The target is a phasin domain-containing protein.

Target sequence: MADDILKNFEKLNQSTIQATKELVELNGKLMGKVLESQVELANLYIEGGEKQLAATKGASDPQEFVARQSTVMQEYANKLAQVTEKNIKLAQEAGEELKTWLAKNAKPFK

Starting minibinder sequence: SKEKEMILVLLFIYWMQLARKLFQIKAVAKIMGEEDSEEVKEAIKEIEEEMKEAADESLKVYKQL

The two are predicted to dock like this:
């Protein structure tokens, strides 16, 4: 009886430590993914600005400018849509990992 | 002029920020089943109008080069 109580105490302590480590790891992973997403967006804005400047300098008249800008707009609309889809998938995956943690750690302790 | 060229770059970056917001709203609304919400439709319309205004302003600034 006393040995069973000590054994259960030790299991509870280790389970709590492990659950805490898993939450810290998940939080670190999410912060890393957010940072990567912000860097990717910043690079798209810089690249898009460079492409717009090239379109401005390459155009000979206002009609050509509109045509070149429209091409750049279509290219970067597509790139931004792809980044959005990637970010949505990351959010869904993070939600599933949190659900898995909850299912593992919300069980009755007996 | 370099000032007007910078304004054109900034207008395009602004246009890209609007496009990003538009795609986020559309994607979230689709996931939530809110694509037919009048609030979502109005938000999309307002962003699309602002994107058109940014493009129109870009042409105006280009003509001043």
């Amino acid at each position: 009886m006393a040995d069973d109580i000590l054994k259960n105490f030790e299991k509870l302590n280790q389970s709590t430590i492990q659950a805490t480590k898993e939450l810290v790891e998940l939080n670190g992973k999410l912060m890393g993914k957010v940072l990567e997403s912000q860097v990717e967006l910043a690079n798209l804005y810089i690249e898009g600005g460079e492409k717009q400047l090239a379109a401005t300098k390459g155009a000979s008249d206002p009609q050509e400018f509109v045509a070149r800008q429209s091409t750049v707009m279509q290219e970067y609309a597509n790139k931004l849509a792809q980044v959005t889809e990637k970010n949505i998938k990351l959010a869904q995956e993070a939600g599933e990992e949190l659900k898995t943690w909850l299912a593992k750690n919300a069980k009755p302790f007996k | 002029s370099k000032e007007k060229e910078m304004i054109l770059v900034l207008l395009f970056i602004y246009w890209m920020q609007l496009a990003r917001k538009l795609f986020q709203i559309k994607a979230v609304a689709k996931i939530m089943g809110e694509e037919d919400s009048e609030e979502v439709k109005e938000a999309i319309k307002e962003i699309e109008e602002e994107m058109k205004e940014a493009a129109d302003e870009s042409l105006k600034v280009y003509k001043q080069l």

All structures and effects on binding described here are computed predictions, not measurements.

The first candidate puts leucine in place of the binder's Gln17, valine in place of Ala27 and proline in place of Tyr62. On the binder's first helix, Gln17 touches target Tyr45 and Ala27 touches target Ile88. On its second, Tyr62 lies against target Thr56, Asp61, Pro62 and Phe65 and hydrogen-bonds to the backbone of Ala59, in a target loop. Predicted affinity is far lower than that of the starting design, the current lead. No reliable pose emerges. Proline cannot reproduce tyrosine's contacts and may disturb the helix, though any of the changes could contribute.

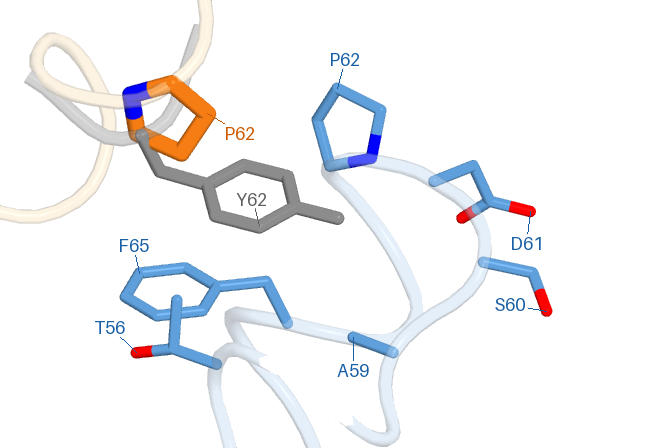
Proline (orange) in place of Tyr62 (gray), overlaid on the earlier pose near target Ala59, Pro62 and Phe65 (blue). Here and below, any dashes link polar atoms that lie close in one sampled model; only those that persist from model to model count as bonds in the text.

The next candidate has tyrosine in place of Phe23, valine in place of Ala27 and methionine in place of Tyr62. Phe23, on the first helix, covers target Ala77, Leu80, Ala81 and Thr84. With these changes, the target is predicted to be engaged far worse than by the current lead. The binder's placement is uncertain. Methionine lacks the ring and hydroxyl used at the loop, which is one possible cost.

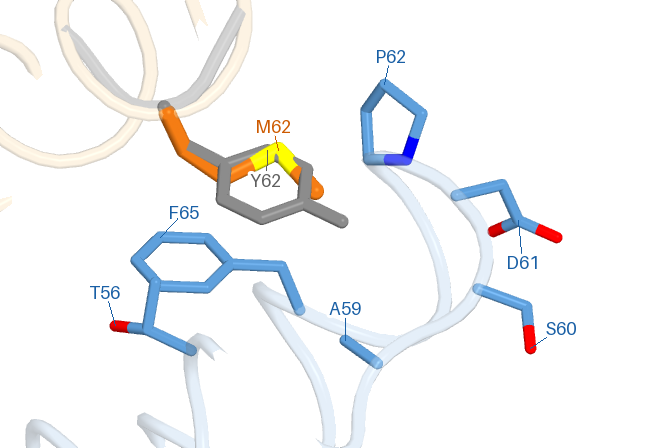
Methionine in place of Tyr62, overlaid near target Ala59 and Phe65.

Tryptophan now goes in place of both Arg20, which touches target Leu41, and the second helix's Ser58, which touches target Phe65. Carrying both, the binder is greatly impaired in predicted binding relative to the current lead. No convincing complex forms, perhaps because one or both bulky rings lack room.

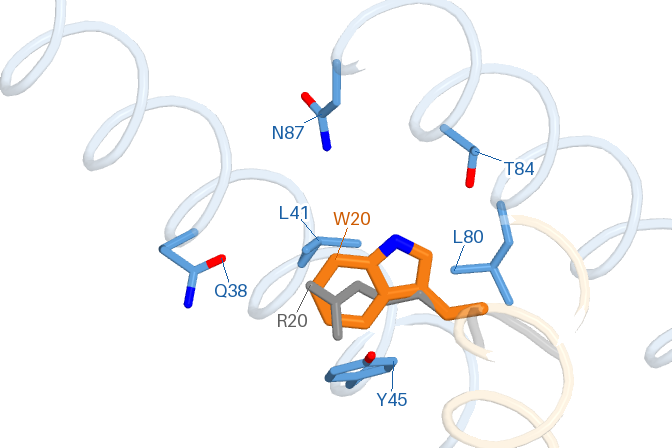
Tryptophan in place of Arg20, overlaid near target Leu41 and Tyr45.

Another candidate combines leucine in place of Phe12, methionine in place of Arg20 and alanine in place of Phe23. Phe12, on the first helix, rests against target Gly48, Gln52, Val72 and Met73. Computed affinity is far below the current lead's, with no dependable pose. Shrinking both aromatic side chains plausibly leaves nonpolar target surface uncovered.

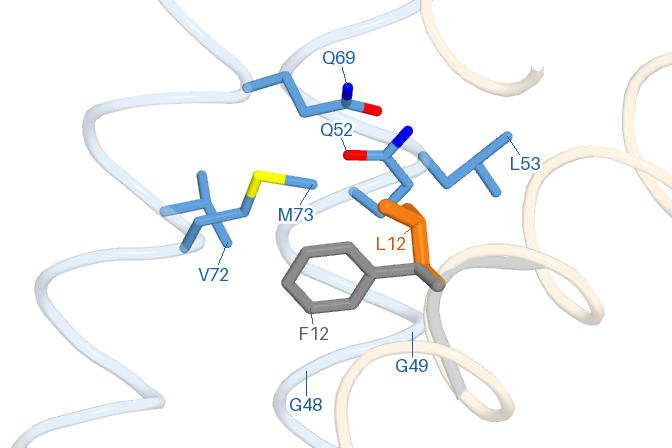
Leucine in place of Phe12, overlaid near target Gly48, Val72 and Met73.

Next come alanine in place of Leu8, isoleucine in place of Ala27 and phenylalanine in place of Tyr62. Leu8, early in the first helix, touches target Thr56. Modelled engagement is worse than with the current lead. In a shifted pose, Ala8 still meets target Thr56, and Ile27 reaches target Thr84, Glu85 and Ile88. Phe62 stays against the loop but cannot donate tyrosine's hydrogen bond, a loss that may outweigh the added packing.

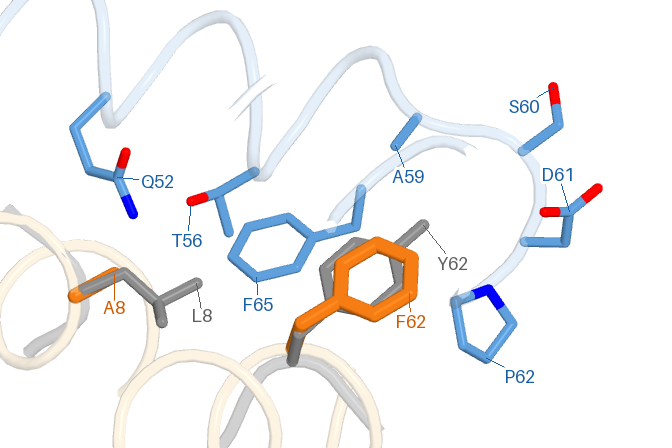
Phenylalanine in place of Tyr62 and alanine in place of Leu8, near target Thr56 and Ala59.

The following candidate has lysine in place of Glu5, glutamate in place of Leu8 and isoleucine in place of Val9. Glu5 and Val9 both touch target Leu53, and Val9 also meets target Gly49. This binder is impaired in predicted binding relative to the current lead. The pose moves: Lys5 lies against target Leu53 and Lys57, Ile9 keeps valine's partners, and Glu8 only grazes the target. Pairing like charges and giving up leucine's nonpolar contact are both plausible penalties.

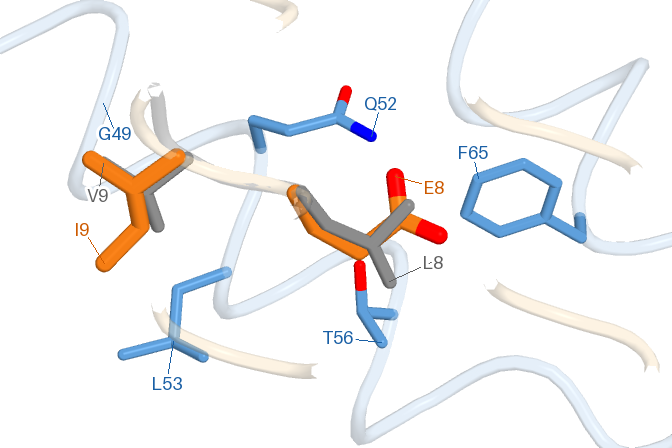
Isoleucine in place of Val9 and glutamate in place of Leu8, near target Leu53 and Thr56, with the old binder overlaid on the new pose.

Phenylalanine in place of Met16 is then paired with tyrosine in place of Ile31. Met16, midway along the first helix, sits among target Tyr45, Gly48, Tyr76 and Leu80, while Ile31 skims target Ile88 and Gln92. Expected affinity is far lower than the current lead's, and the pose is unresolved. A rigid ring may fit poorly where flexible methionine adapts.

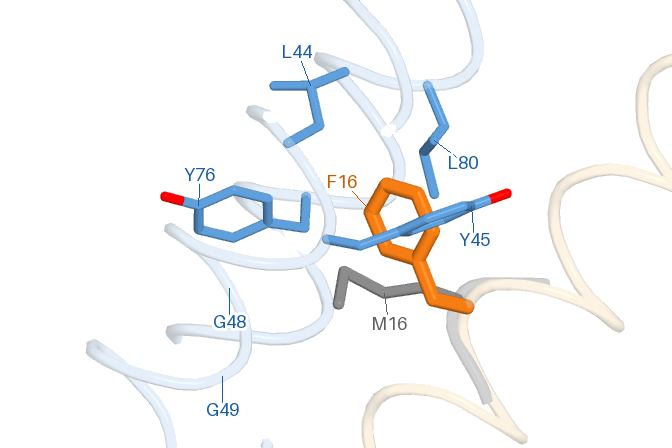
Phenylalanine in place of Met16, overlaid near target Tyr45, Tyr76 and Leu80.

The next changes are valine in place of Phe23, asparagine in place of Gln24 and glutamine in place of Tyr62. Unlike the two well-packed rings, Gln24 merely brushes target Thr84. The target is predicted to be engaged far worse than by the current lead. No clear placement results, and losing aromatic packing at both ends of the interface is a likely cause.

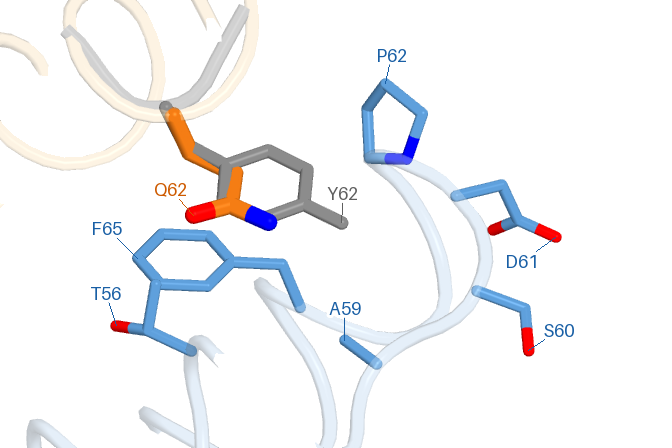
Glutamine in place of Tyr62, overlaid near target Pro62 and Phe65.

Asparagine in place of both Met16 and Tyr62 now accompanies isoleucine in place of Ala27, altering contacts with target Tyr76, Phe65 and Ile88, respectively. The binder is severely impaired in computed binding beside the current lead and has no trustworthy pose. Short, polar asparagine is probably a poor match for either largely nonpolar site.

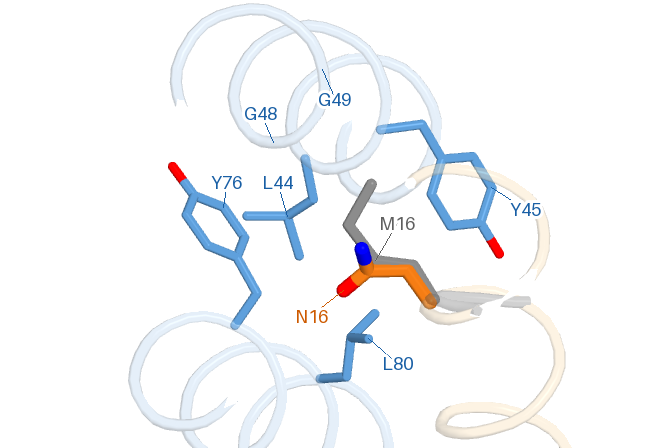
Asparagine in place of Met16, overlaid near target Tyr45 and Tyr76.

Another candidate has proline in place of Val9 and isoleucine in place of Ala55. Val9 touches target Gly49 and Leu53, while Ala55, on the second helix, scarcely reaches target Gln69 and Met73. Predicted affinity is higher than the current lead's, and both changes are carried forward. Pro9 retains valine's partners, and Ile55 settles against target Met73. Binder Ser58 trades its contact with target Phe65 for a hydrogen bond to target Gln69, while Leu8 gains target Phe65 and Ile13 gains target Gly49. Isoleucine may fill a gap, and proline, usually costly within a helix, may adjust the fit. Their contributions cannot be separated.

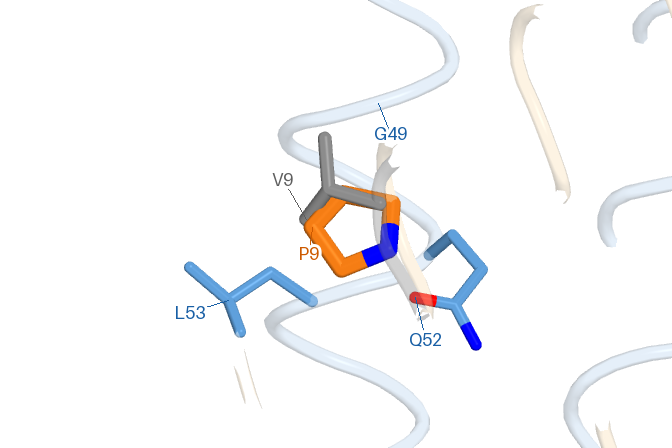
Proline in place of Val9, near target Gly49 and Leu53.

Aspartate in place of Glu5 comes next, with valine in place of the lightly contacting Ile31. Glu5 now touches target Leu53 and forms a salt bridge with target Lys57. Modelled engagement is worse than with the current lead. Asp5 loses the bridge and hardly reaches target Leu53, while Val31 remains peripheral. Since the charge is unchanged, aspartate's shorter reach is the likely problem.

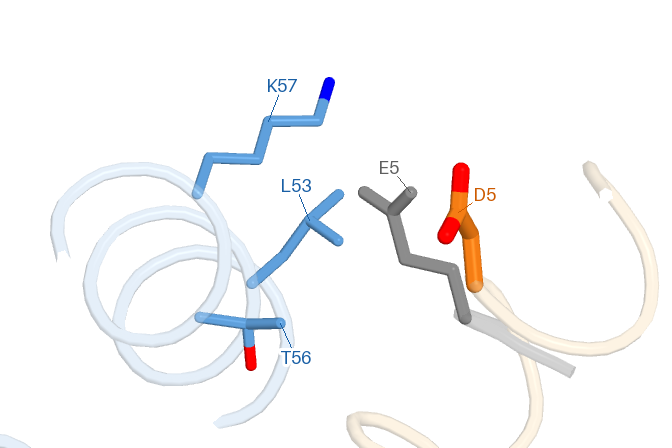
Aspartate in place of Glu5, near target Leu53 and Lys57.

The next candidate carries tryptophan in place of Phe23, phenylalanine in place of Leu59 and leucine in place of Tyr62. Leu59, on the second helix, touches target Val66. The binder is greatly impaired in predicted binding relative to the current lead. No settled pose is available to show whether the larger rings crowd the target or the lost tyrosine matters more.

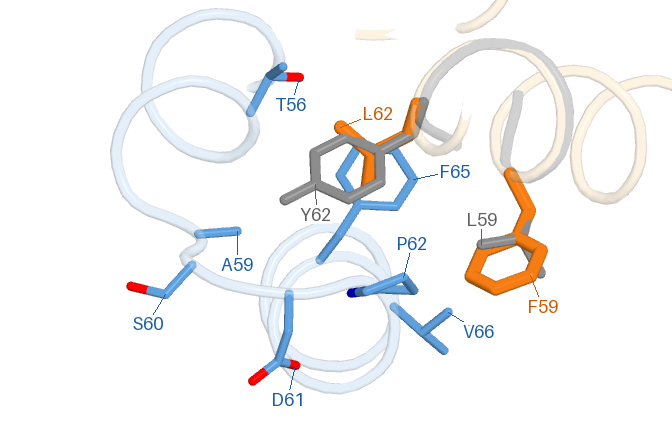
Leucine in place of Tyr62 and phenylalanine in place of Leu59, overlaid near target Phe65 and Val66.

Serine in place of Gln24 is then joined by tryptophan in place of Ser58 and phenylalanine in place of Tyr62. Ser58 and Tyr62 hydrogen-bond to target Gln69 and Ala59, respectively. Computed affinity is far lower than the current lead's, and the binder cannot be placed reliably. Removing both hydroxyls while adding bulk may be responsible.

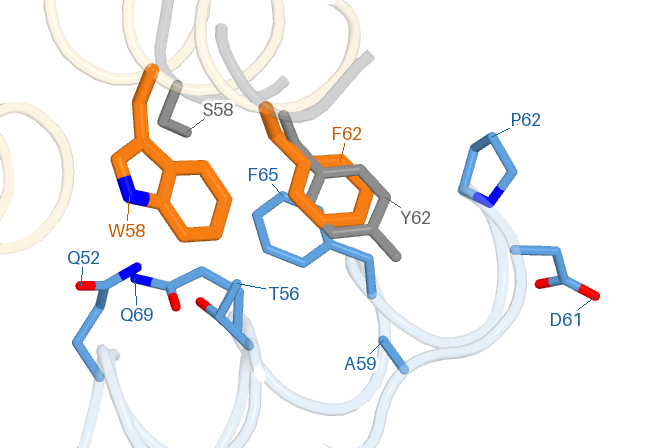
Phenylalanine in place of Tyr62 and tryptophan in place of Ser58, near target Ala59, Phe65 and Gln69.

Valine now goes in place of Leu8, which touches target Thr56 and Phe65, and leucine in place of Pro9, which touches target Gly49 and Leu53. The target is predicted to be engaged far worse than by the current lead. Val8 keeps only target Phe65 and Leu9 only target Gly49. Binder Gln17 gains a hydrogen bond to target Tyr45, but Glu5, Ile13 and Met16 lose packing, suggesting that the first helix sits less snugly.

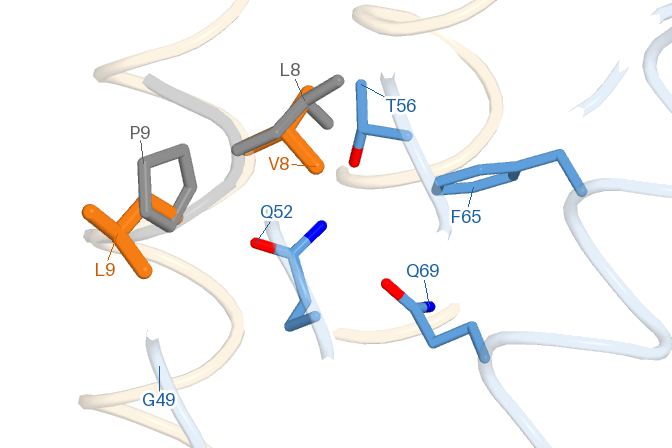
Valine in place of Leu8 and leucine in place of Pro9, near target Gly49 and Phe65, with the old binder overlaid on the new pose.

The following candidate has lysine in place of Leu8, valine in place of Gln17 and leucine in place of Ala19. Gln17 rests on target Tyr45, and Ala19 just reaches target Leu80. The binder is heavily impaired in modelled binding against the current lead. Lys8 keeps only target Phe65, Val17 retains target Tyr45, and Leu19 meets target Ala77 and Leu80. However, Phe23 loses target Ala77 and Tyr62 loses target Thr56, so the new packing may come at the expense of established contacts.

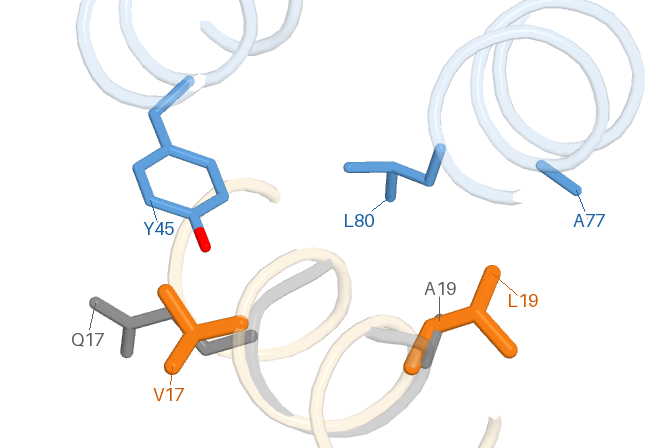
Valine in place of Gln17 and leucine in place of Ala19, near target Tyr45, Ala77 and Leu80.

Next are isoleucine in place of Leu8, alanine in place of Tyr62 and asparagine in place of Gln64. Leu8 and Tyr62 share target Thr56 and Phe65, whereas Gln64 has no consistent partner. Expected affinity is far below the current lead's, with no credible pose. Reducing tyrosine to a methyl group probably strips away the grip on the loop.

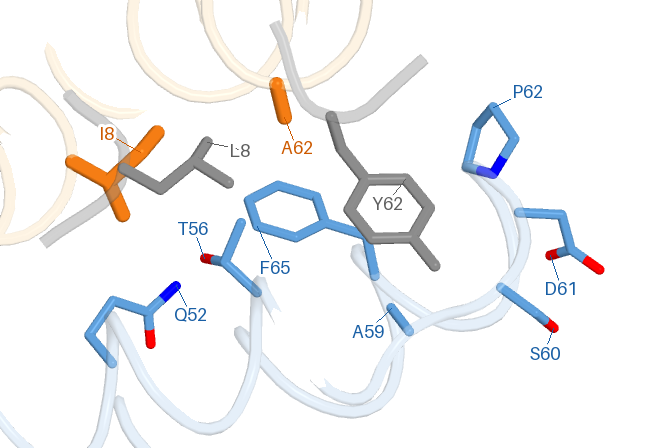
Alanine in place of Tyr62 and isoleucine in place of Leu8, near target Thr56 and Phe65.

Another candidate combines isoleucine in place of Leu8 with lysine in place of Gln17 and leucine in place of Ile31. Gln17 touches target Tyr45, and Ile31 grazes target Ile88 and Gln92. The target is predicted to be engaged far better than by the current lead, and all three changes are carried forward. Ile8 meets target Gln52 and Phe65, Lys17 lies against target Tyr45, and Leu31 brushes target Gln92. Binder Leu59 gains target Phe65, and Tyr62 adds a hydrogen bond to the backbone of target Asp61. Lysine's long, positively charged side chain may suit the aromatic ring, and the loop seems better seated, but no single change can be credited. Ile8's presence here also points to Ala62 as the previous candidate's main liability.

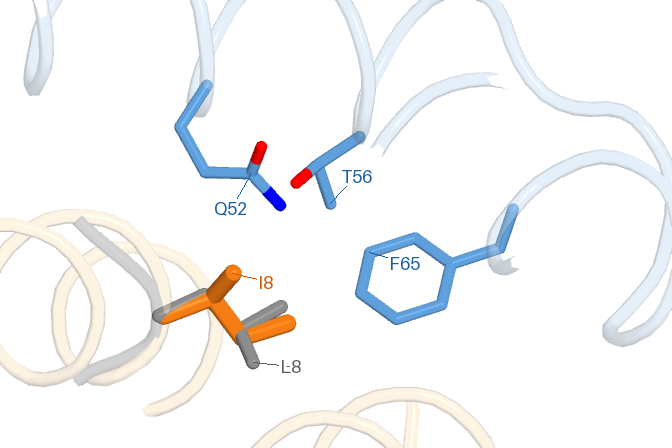
Isoleucine in place of Leu8, near target Gln52, Thr56 and Phe65.

Tyrosine then goes in place of Phe23, which covers the patch around target Leu80, and phenylalanine in place of Tyr62, which bonds to the target loop. Carrying these, the binder is impaired in predicted binding relative to the current lead. Both rings keep their packing partners, but the hydrogen bonds to target Ala59 and Asp61 disappear, as does that from Ser58 to target Gln69. This suggests that the hydroxyl of Tyr62 matters, although Tyr23 may carry its own cost.

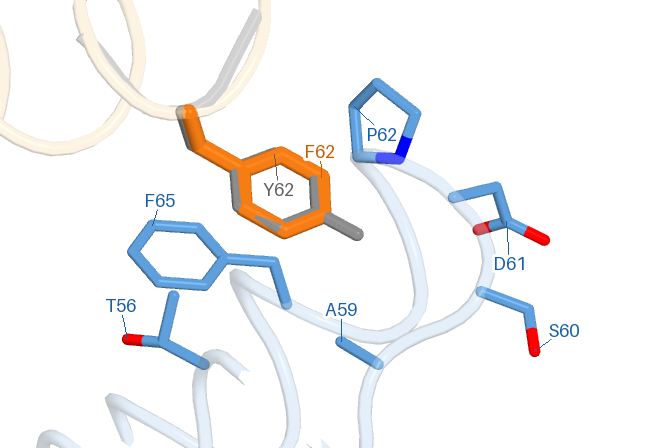
Phenylalanine in place of Tyr62, near target Ala59 and Asp61.

Glutamine in place of Pro9 is paired with phenylalanine in place of Trp15, a first-helix residue touching target Met73. Computed affinity is lower than the current lead's. Gln9 keeps proline's partners and hydrogen-bonds to the backbone of target Gly49, and Phe15 still meets target Met73. Yet binder Glu5 and Met6 lose target Leu53, and the salt bridge to target Lys57 breaks, apparently costing more than the new bond supplies.

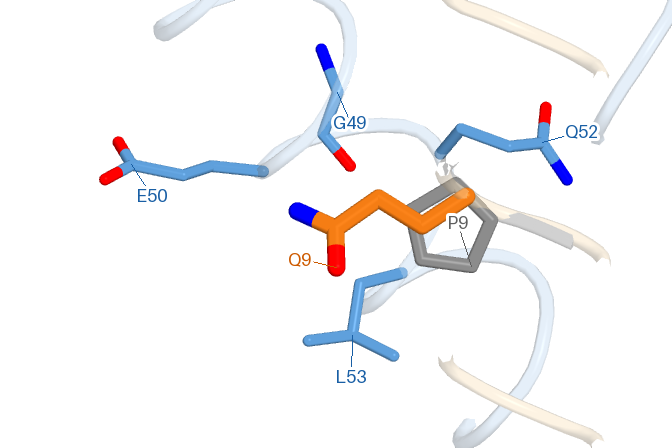
Glutamine in place of Pro9, near target Gly49 and Leu53.

The best design overall therefore carries Ile8, Pro9, Lys17, Leu31 and Ile55. It is predicted to bind far better than the starting design, through a confidently modelled interface.

Final sequence: SKEKEMIIPLLFIYWMKLARKLFQIKAVAKLMGEEDSEEVKEAIKEIEEEMKEAIDESLKVYKQL

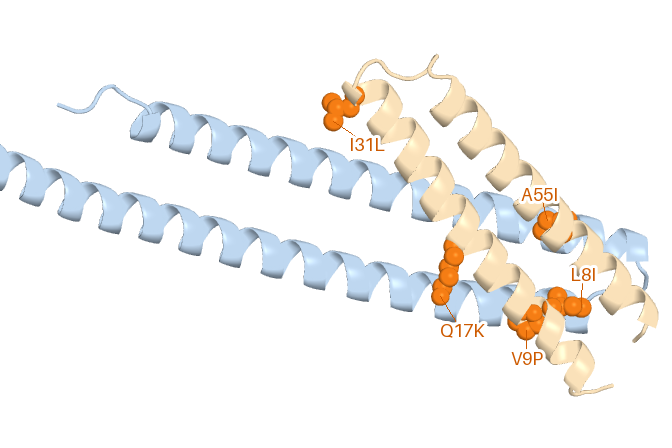
The whole final complex, with the target pale blue, the binder pale orange and the changed side chains as orange spheres.

The predictions favor a binder that covers this target's helices with nonpolar side chains: aromatic Phe12 near target Gly48 and Met73, flexible Met16 by target Tyr45 and Tyr76, and Phe23 over target Ala77 and Leu80. At the target loop they favor binder Tyr62, whose ring packs while its hydroxyl can bond to the backbone. They also favor a glutamate at binder position 5, long enough to reach target Lys57, and a small hydrogen-bonding serine at position 58. Pro9 with Ile55 is favored as a pair, and Ile8, Lys17 and Leu31 as a group.

Because changes always come in combination, each preference is an inference. On that basis, the predictions argue against replacing the binder's Tyr62, shrinking its interface rings, putting tryptophan at position 58 or a charge at position 8, and gaining a new contact by displacing existing ones.